User: How can a small protein grip a site that combines exposed hydrophobic side chains with a strand edge whose backbone needs hydrogen-bond partners? The target is the autoproteolytic subunit of translesion error-prone DNA polymerase V from Chitinophagaceae.

Target: MGFPSPAADYIEDRIDLNEVLAPNPLSTFFFRNDGVNMVNAFIPPKALLVVDRSQTPVNGSIVVAVVNGEFVVRYLVINEIKCLLAAANPKVADIVLTGDFTAEIWGVVTGIVTQTKDLKPCTL

Starting minibinder: GLPKNDQEIIITEKQAELYKKAGKPDVEPKSFYYLTKEYIKKKLGKKDISNLVVKQRLINGKYTFRAIFEDENGEDHEEFITEEELLNQ

A model of the two together, with the target as the first chain:
Amino acid sequence: MGFPSPAADYIEDRIDLNEVLAPNPLSTFFFRNDGVNMVNAFIPPKALLVVDRSQTPVNGSIVVAVVNGEFVVRYLVINEIKCLLAAANPKVADIVLTGDFTAEIWGVVTGIVTQTKDLKPCTL
Amino acid sequence: GLPKNDQEIIITEKQAELYKKAGKPDVEPKSFYYLTKEYIKKKLGKKDISNLVVKQRLINGKYTFRAIFEDENGEDHEEFITEEELLNQ
């Protein structure tokens, strides 16, 4: 059909995922997650993370960090007593950011995209 | 060999072009898109490539760039290029 519908003449709002997920496009990057450390935060293996490098991480932020030369995805837990990178998986130990670890927060996760073709069936 | 997982920063042409239009062509990691494109052209001899995606990963604490592209014959390629190789080309 070559003709637009009458509704198209009134310019309906359209969802553009780039606008929804990347409102700060110049500081926004995409990161491929792997592993299970953050499954209880709805970040399974192969999830695509939207990462904003212009945001200052705060307590409770999900961050991409470099720890001992490797990328990790964790909650940042920071208060007057603690500074650690917490997993969202009870089987995975938190990373305490003191002493012998070299760590750098690379960016704040602001979006999570999981394609259903990458999910495994629910285990009964 | 290569790392056991696929944790990567993904850099596409659209992201690199958006940065270039904003007048900030040298801000990493988006500048690595263009360095990788130049490397493929000059060092690998692939003049007309399409659909280039650059994926930045850490291998033994060092960045390595996984370039995925189609050559002029429509054949798919995957190349792994160290940060050193990109910067010293």

Expert: The binder's first strand pairs with target Phe30 and Arg32, while its side chains meet target Phe29, Phe31, Phe71 and Trp106. Its first helix lies against target Pro25 and Leu26. All structures and binding effects here come from calculation, not experiment. Each variant makes replacements in the best binder so far, the incumbent, and is compared with it.

User: What happens with Ala22Trp and Gly61Leu?

Expert: Ala22, in the first helix, rests on target Leu26, and loop residue Gly61 grazes target Gly69. Computed binding falls sharply, and no reliable bound arrangement emerges. Either larger side chain may crowd the interface.

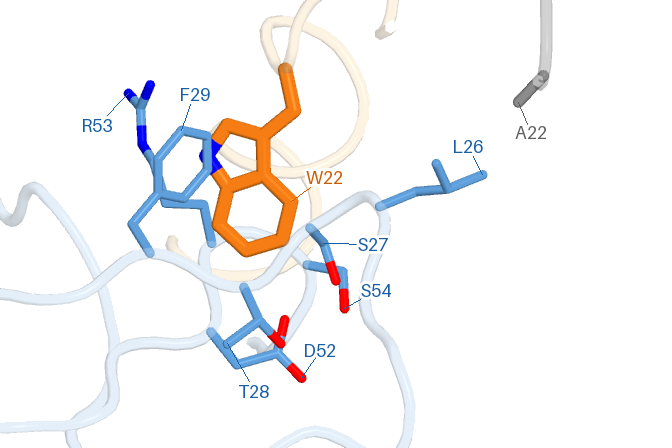
Ala22Trp is overlaid on the earlier pose near target Leu26 and Arg53, with the old side chain gray, the new orange and target residues blue. In every panel, a dashed line is a polar contact in that particular model; the description keeps to bonds found in a majority of the models.

User: And Glu8Met with Ile10Met?

Expert: These first-strand residues make backbone hydrogen bonds to target Arg32 and Phe30, respectively. The pair is predicted to be very harmful, leaving the binder's placement uncertain. Methionine can form the same backbone bonds, so those contacts do not explain the loss.

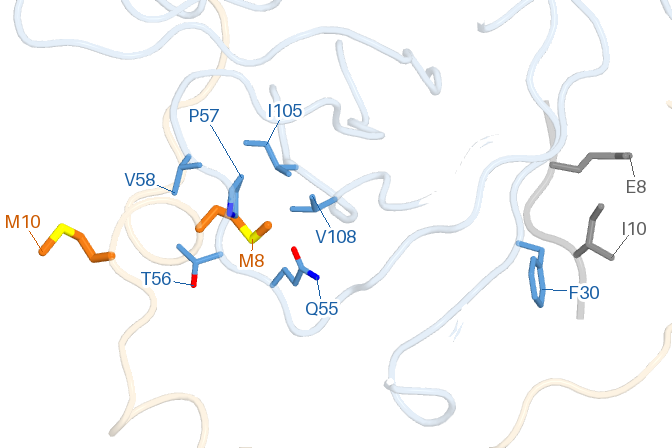
Glu8Met and Ile10Met are overlaid on the earlier pose near target Phe30 and Pro57.

User: What about Ile10Pro with Pro29Val?

Expert: Ile10 pairs with target Phe30, while Pro29, in the second helix, sits against target Phe29 and Trp106. This variant is far less likely to bind, by the model, and finds no convincing position. Proline lacks the amide hydrogen used in strand pairing, a plausible cause, though the valine may contribute.

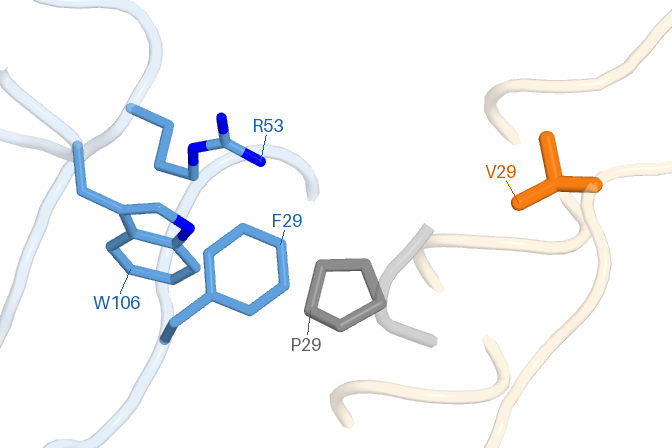
Pro29Val is overlaid on the earlier pose beside target Phe29 and Trp106.

User: How does Gln7Phe fare alone?

Expert: Gln7, in the first strand, touches target Phe31, Asp34 and Phe71 and hydrogen-bonds to the Phe71 backbone. Computed binding goes down. The ring reaches target Phe31, Asn33, Val64 and Phe71 through Val73, but binder Ile9 loses target Phe29. The ring's rigid bulk may shift the strand.

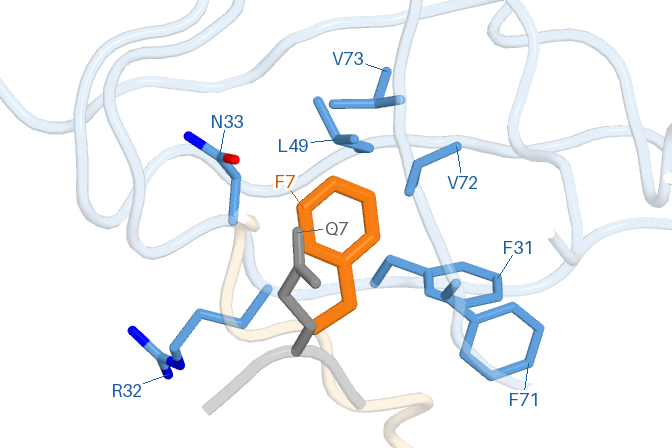
Gln7Phe is shown among target Phe31, Asn33, Phe71 and Val73.

User: What do Ile9Arg and Tyr19Lys do?

Expert: Ile9, in the first strand, contacts target Phe29, Phe71 and Trp106; Tyr19, in the first helix, brushes target Leu26. The replacements are predicted to be severely harmful, with no dependable complex. Placing charges against hydrophobic surface is probably costly, though the blame cannot be divided.

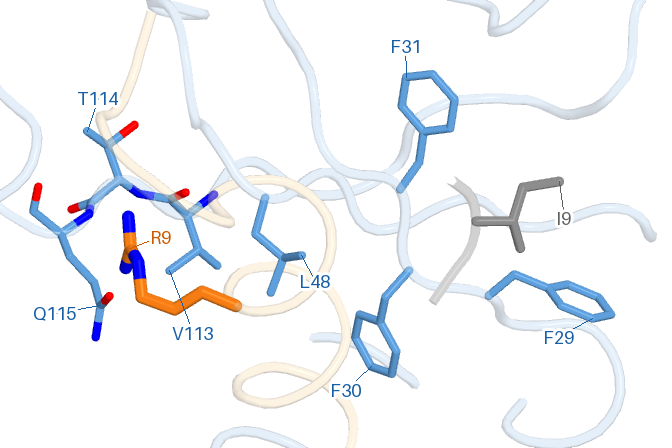
Ile9Arg is overlaid on the earlier pose near target Phe29 and Phe31.

User: And Glu28Met with Leu58Lys?

Expert: Loop residue Glu28 skims target Phe29 and Arg53, and binder Leu58, in the second strand, leans on target Val66, Glu70 and Phe71. Computed binding drops steeply, and the binder's position becomes uncertain. Lysine may suit that largely nonpolar patch poorly despite the nearby glutamate, but its effect is not isolated.

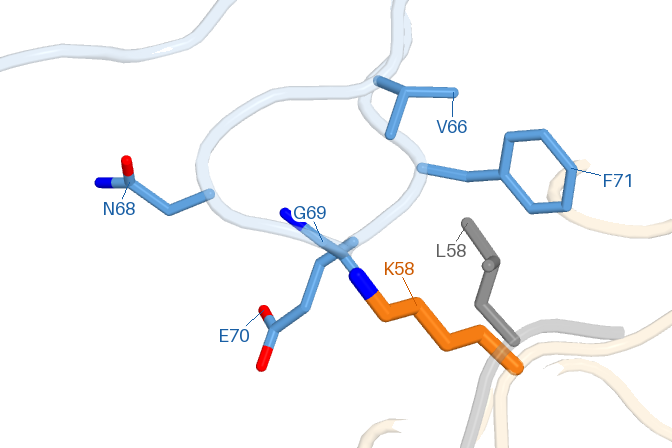
Leu58Lys is overlaid on the earlier pose beside target Val66, Glu70 and Phe71.

User: What does Tyr19Met do?

Expert: Tyr19 has only a glancing contact with target Leu26. The variant is less likely to bind, by the model. Methionine settles against Leu26, but binder Gln7 loses its packing with target Phe71, and binder Ile9 with target Phe29. An aromatic ring here may help seat the whole binder.

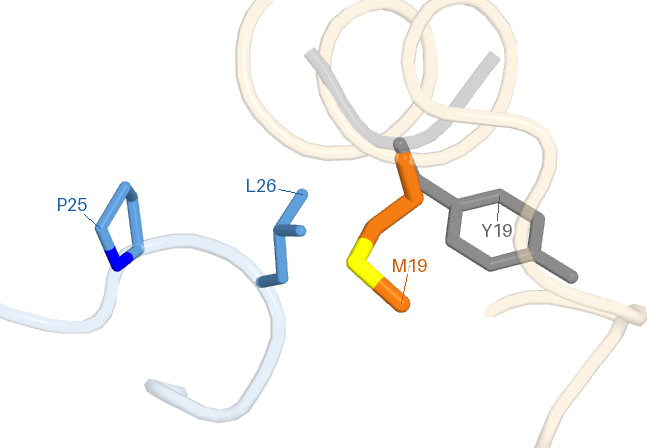
Tyr19Met is shown beside target Pro25 and Leu26.

User: How about Gln7Arg with Ile10Leu?

Expert: Gln7 meets target Phe31, Asp34 and Phe71, and Ile10 pairs with target Phe30. The combination is predicted to be harmful. Arg7 forms salt bridges with target Asp34 and Glu70, and Leu10 keeps the pairing. These contacts leave the decline unexplained, although stripping water from charged groups can cancel a salt bridge's benefit.

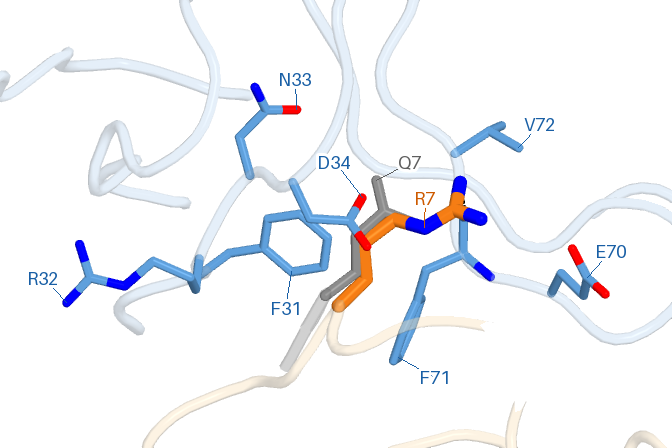
Gln7Arg is shown with target Asp34, Glu70 and Phe71.

User: And Glu8Trp with Leu18Trp?

Expert: Glu8 pairs with the backbone of target Arg32, and Leu18, in the first helix, rests on target Pro25. The variant is much less likely to bind, by the model, so the starting design remains the incumbent. No credible complex appears. Either bulky ring may obstruct the fit.

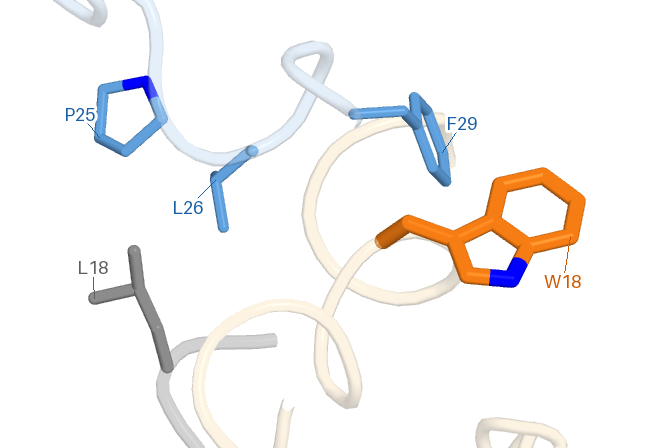
Leu18Trp is overlaid on the earlier pose near target Pro25, Leu26 and Phe29.

User: What happens with Ile9Leu?

Expert: Ile9 lies against target Phe29, Phe71 and Trp106. Computed binding goes up, making this the incumbent. Leu9 contacts target Phe29 and Phe31, binder Asp6 pairs backbone to backbone with target Asp34, and binder Gln7 hydrogen-bonds to target Asn33. Moving the side chain's branch outward may let the strand sit better.

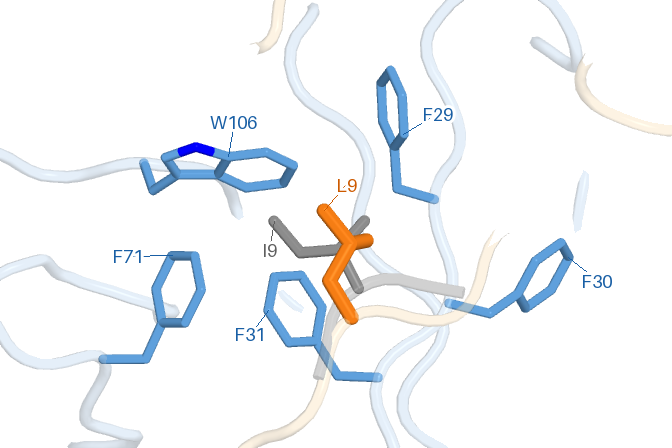
Ile9Leu is shown among target Phe29, Phe31, Phe71 and Trp106.

User: And Lys24Leu with Lys30Ile?

Expert: In this incumbent, neither loop residue Lys24 nor second-helix Lys30 touches the target consistently. The pair is predicted to be very helpful, and both are kept. Leu24 still makes no lasting contact, and Ile30 just reaches target Phe29. Binder Ile11 gains contact with Phe29, while the hydrogen bond from binder Tyr19 moves from the backbone of target Thr28 to that of Leu26. Less charge near this hydrophobic patch may help, but neither replacement earns the credit alone.

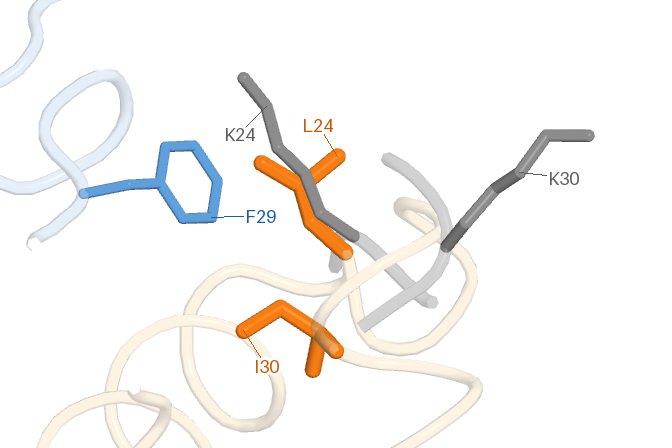
Lys30Ile and Lys24Leu are shown with target Phe29, the old binder overlaid on the new pose.

User: What about Tyr19Phe with Gln56Ile?

Expert: Tyr19 touches target Leu26 and Phe29, bonding to the Leu26 backbone; Gln56, in the second strand, grazes target Phe71. The variant is more likely to bind, by the model, and becomes the incumbent. Phe19 keeps the packing without the hydrogen bond, and Ile56 stays peripheral. Target Phe29 gains closer contact with binder Ile30 but loses binder Leu9 and Ile11. Ile56 might stabilize its strand, though the contacts give no clear cause.

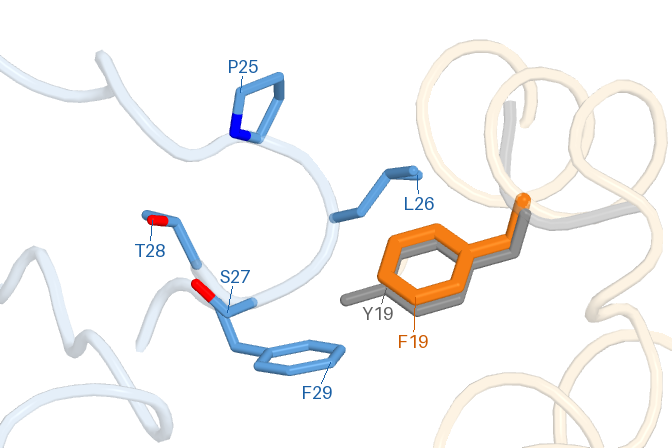
Tyr19Phe is shown beside target Leu26 and Phe29.

User: How does Asp6Trp fare?

Expert: Loop residue Asp6 pairs with the backbone of target Asp34 and touches target Gly35. The replacement is predicted to be harmless but offers no clear gain, so it is not kept. Tryptophan preserves the pairing and adds contact with target Arg32, while binder Gln7 loses packing and binder Arg57 loses its salt bridge to Asp34. Gains and losses may cancel.

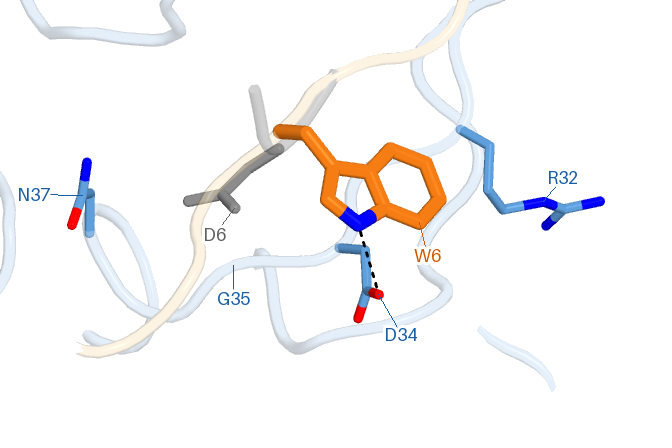
Asp6Trp is shown with target Arg32, Asp34 and Gly35.

User: And Gln7Lys with Pro29Ile?

Expert: Gln7 now hydrogen-bonds to target Asn33 and nestles against target Phe71, Val72 and Val73; Pro29 rests on target Phe29 and Trp106. Computed binding plunges, with no trustworthy complex. Lysine may bury an unpaired charge, or losing proline may disturb the second helix's fit.

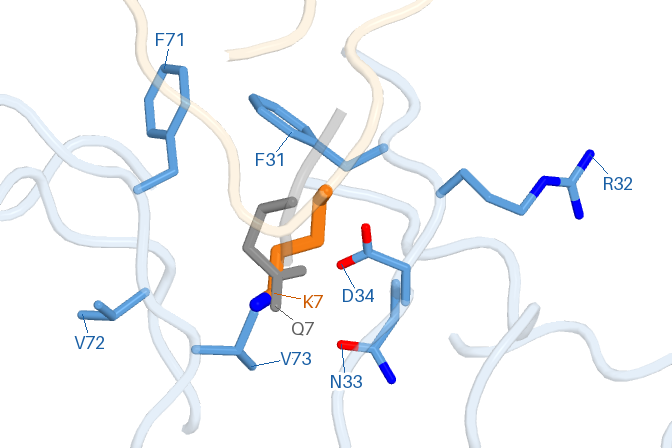
Gln7Lys is shown among target Asn33, Phe71 and Val73.

User: What does Ile30Val do?

Expert: Ile30 sits against target Phe29. Computed binding is essentially unchanged, and the incumbent stays. The shorter valine only brushes that ring, suggesting that close packing here is dispensable.

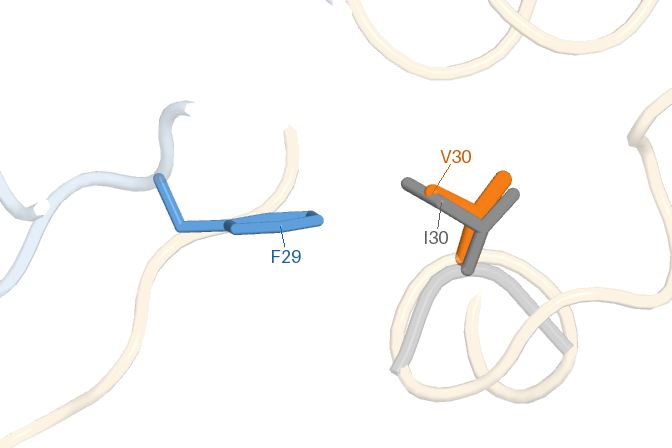
Ile30Val is shown beside target Phe29.

User: How about Gln7Leu with Phe19Tyr?

Expert: Gln7 contacts target Asn33 and Phe71 through Val73, while Phe19 covers target Leu26 and Phe29. The variant is about as likely to bind, by the model, and is not carried forward. Leu7 loses the Asn33 hydrogen bond but adds target Phe31 and Val64, and Tyr19 again bonds to the Leu26 backbone. Both may be tolerated, or their effects may offset each other.

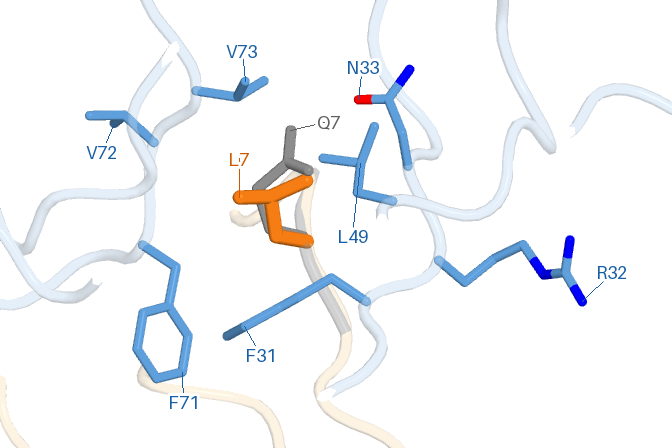
Gln7Leu is shown among target Phe31, Asn33 and Phe71.

User: What happens with Asn60Ala?

Expert: Loop residue Asn60 lightly touches target Gly69 and Glu70. The replacement is predicted to be neutral, so the incumbent stands. Alanine hydrogen-bonds to both through its backbone, which suggests that the asparagine side chain contributes little.

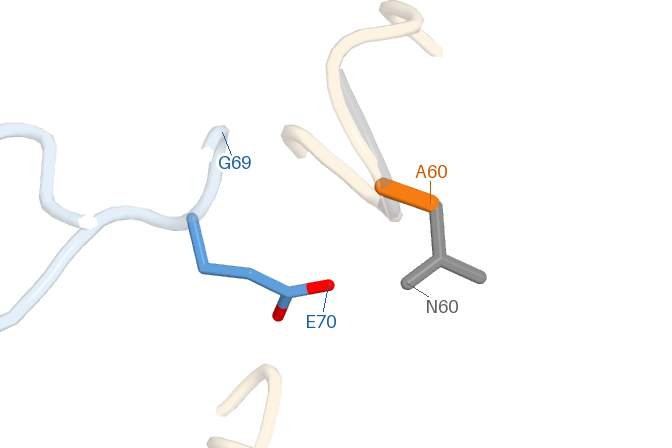
Asn60Ala is shown beside target Gly69 and Glu70.

User: Which design ranks highest overall?

Expert: It carries Ile9Leu, Tyr19Phe, Lys24Leu, Lys30Ile and Gln56Ile. Its computed binding is far above the start's, and its interface is confidently predicted.

Its sequence is: GLPKNDQELIITEKQAELFKKAGLPDVEPISFYYLTKEYIKKKLGKKDISNLVVKIRLINGKYTFRAIFEDENGEDHEEFITEEELLNQ

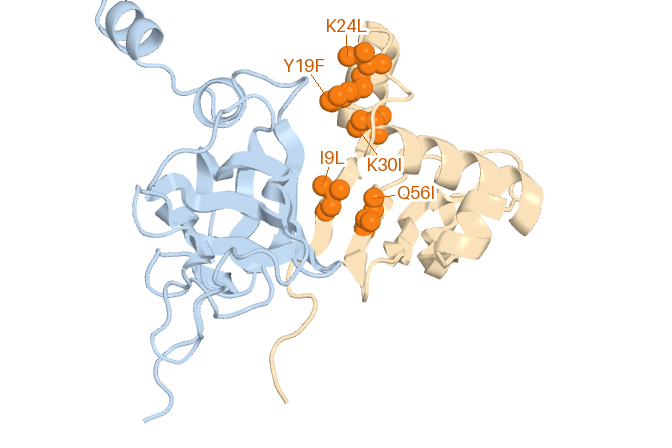
The whole complex shows the target in pale blue and the binder in pale orange, with replaced side chains as orange spheres.

User: What does this target want from a binder?

Expert: The predictions favor a strand whose backbone pairs with target Asp34, Arg32 and Phe30 through binder positions 6, 8 and 10. Between these, they favor glutamine at 7, with leucine possibly tolerated, and leucine at 9 against target Phe31 and Trp106.

Around the strand, they favor nonpolar cover: binder Leu18, an aromatic residue at 19 and a small Ala22 over target Leu26; binder Pro29 and isoleucine or valine at 30 by target Phe29; and binder Leu58 against target Val66 and Phe71. Binder Leu24 and Ile56 have support only from paired replacements.

The predictions disfavor phenylalanine at binder position 7 and methionine at 19. Less certainly, because the evidence comes from pairs, they also argue against positive charge at 7, 9, 19 or 58, added bulk at 18, 22 or 61, and replacing Glu8, Ile10 or Pro29.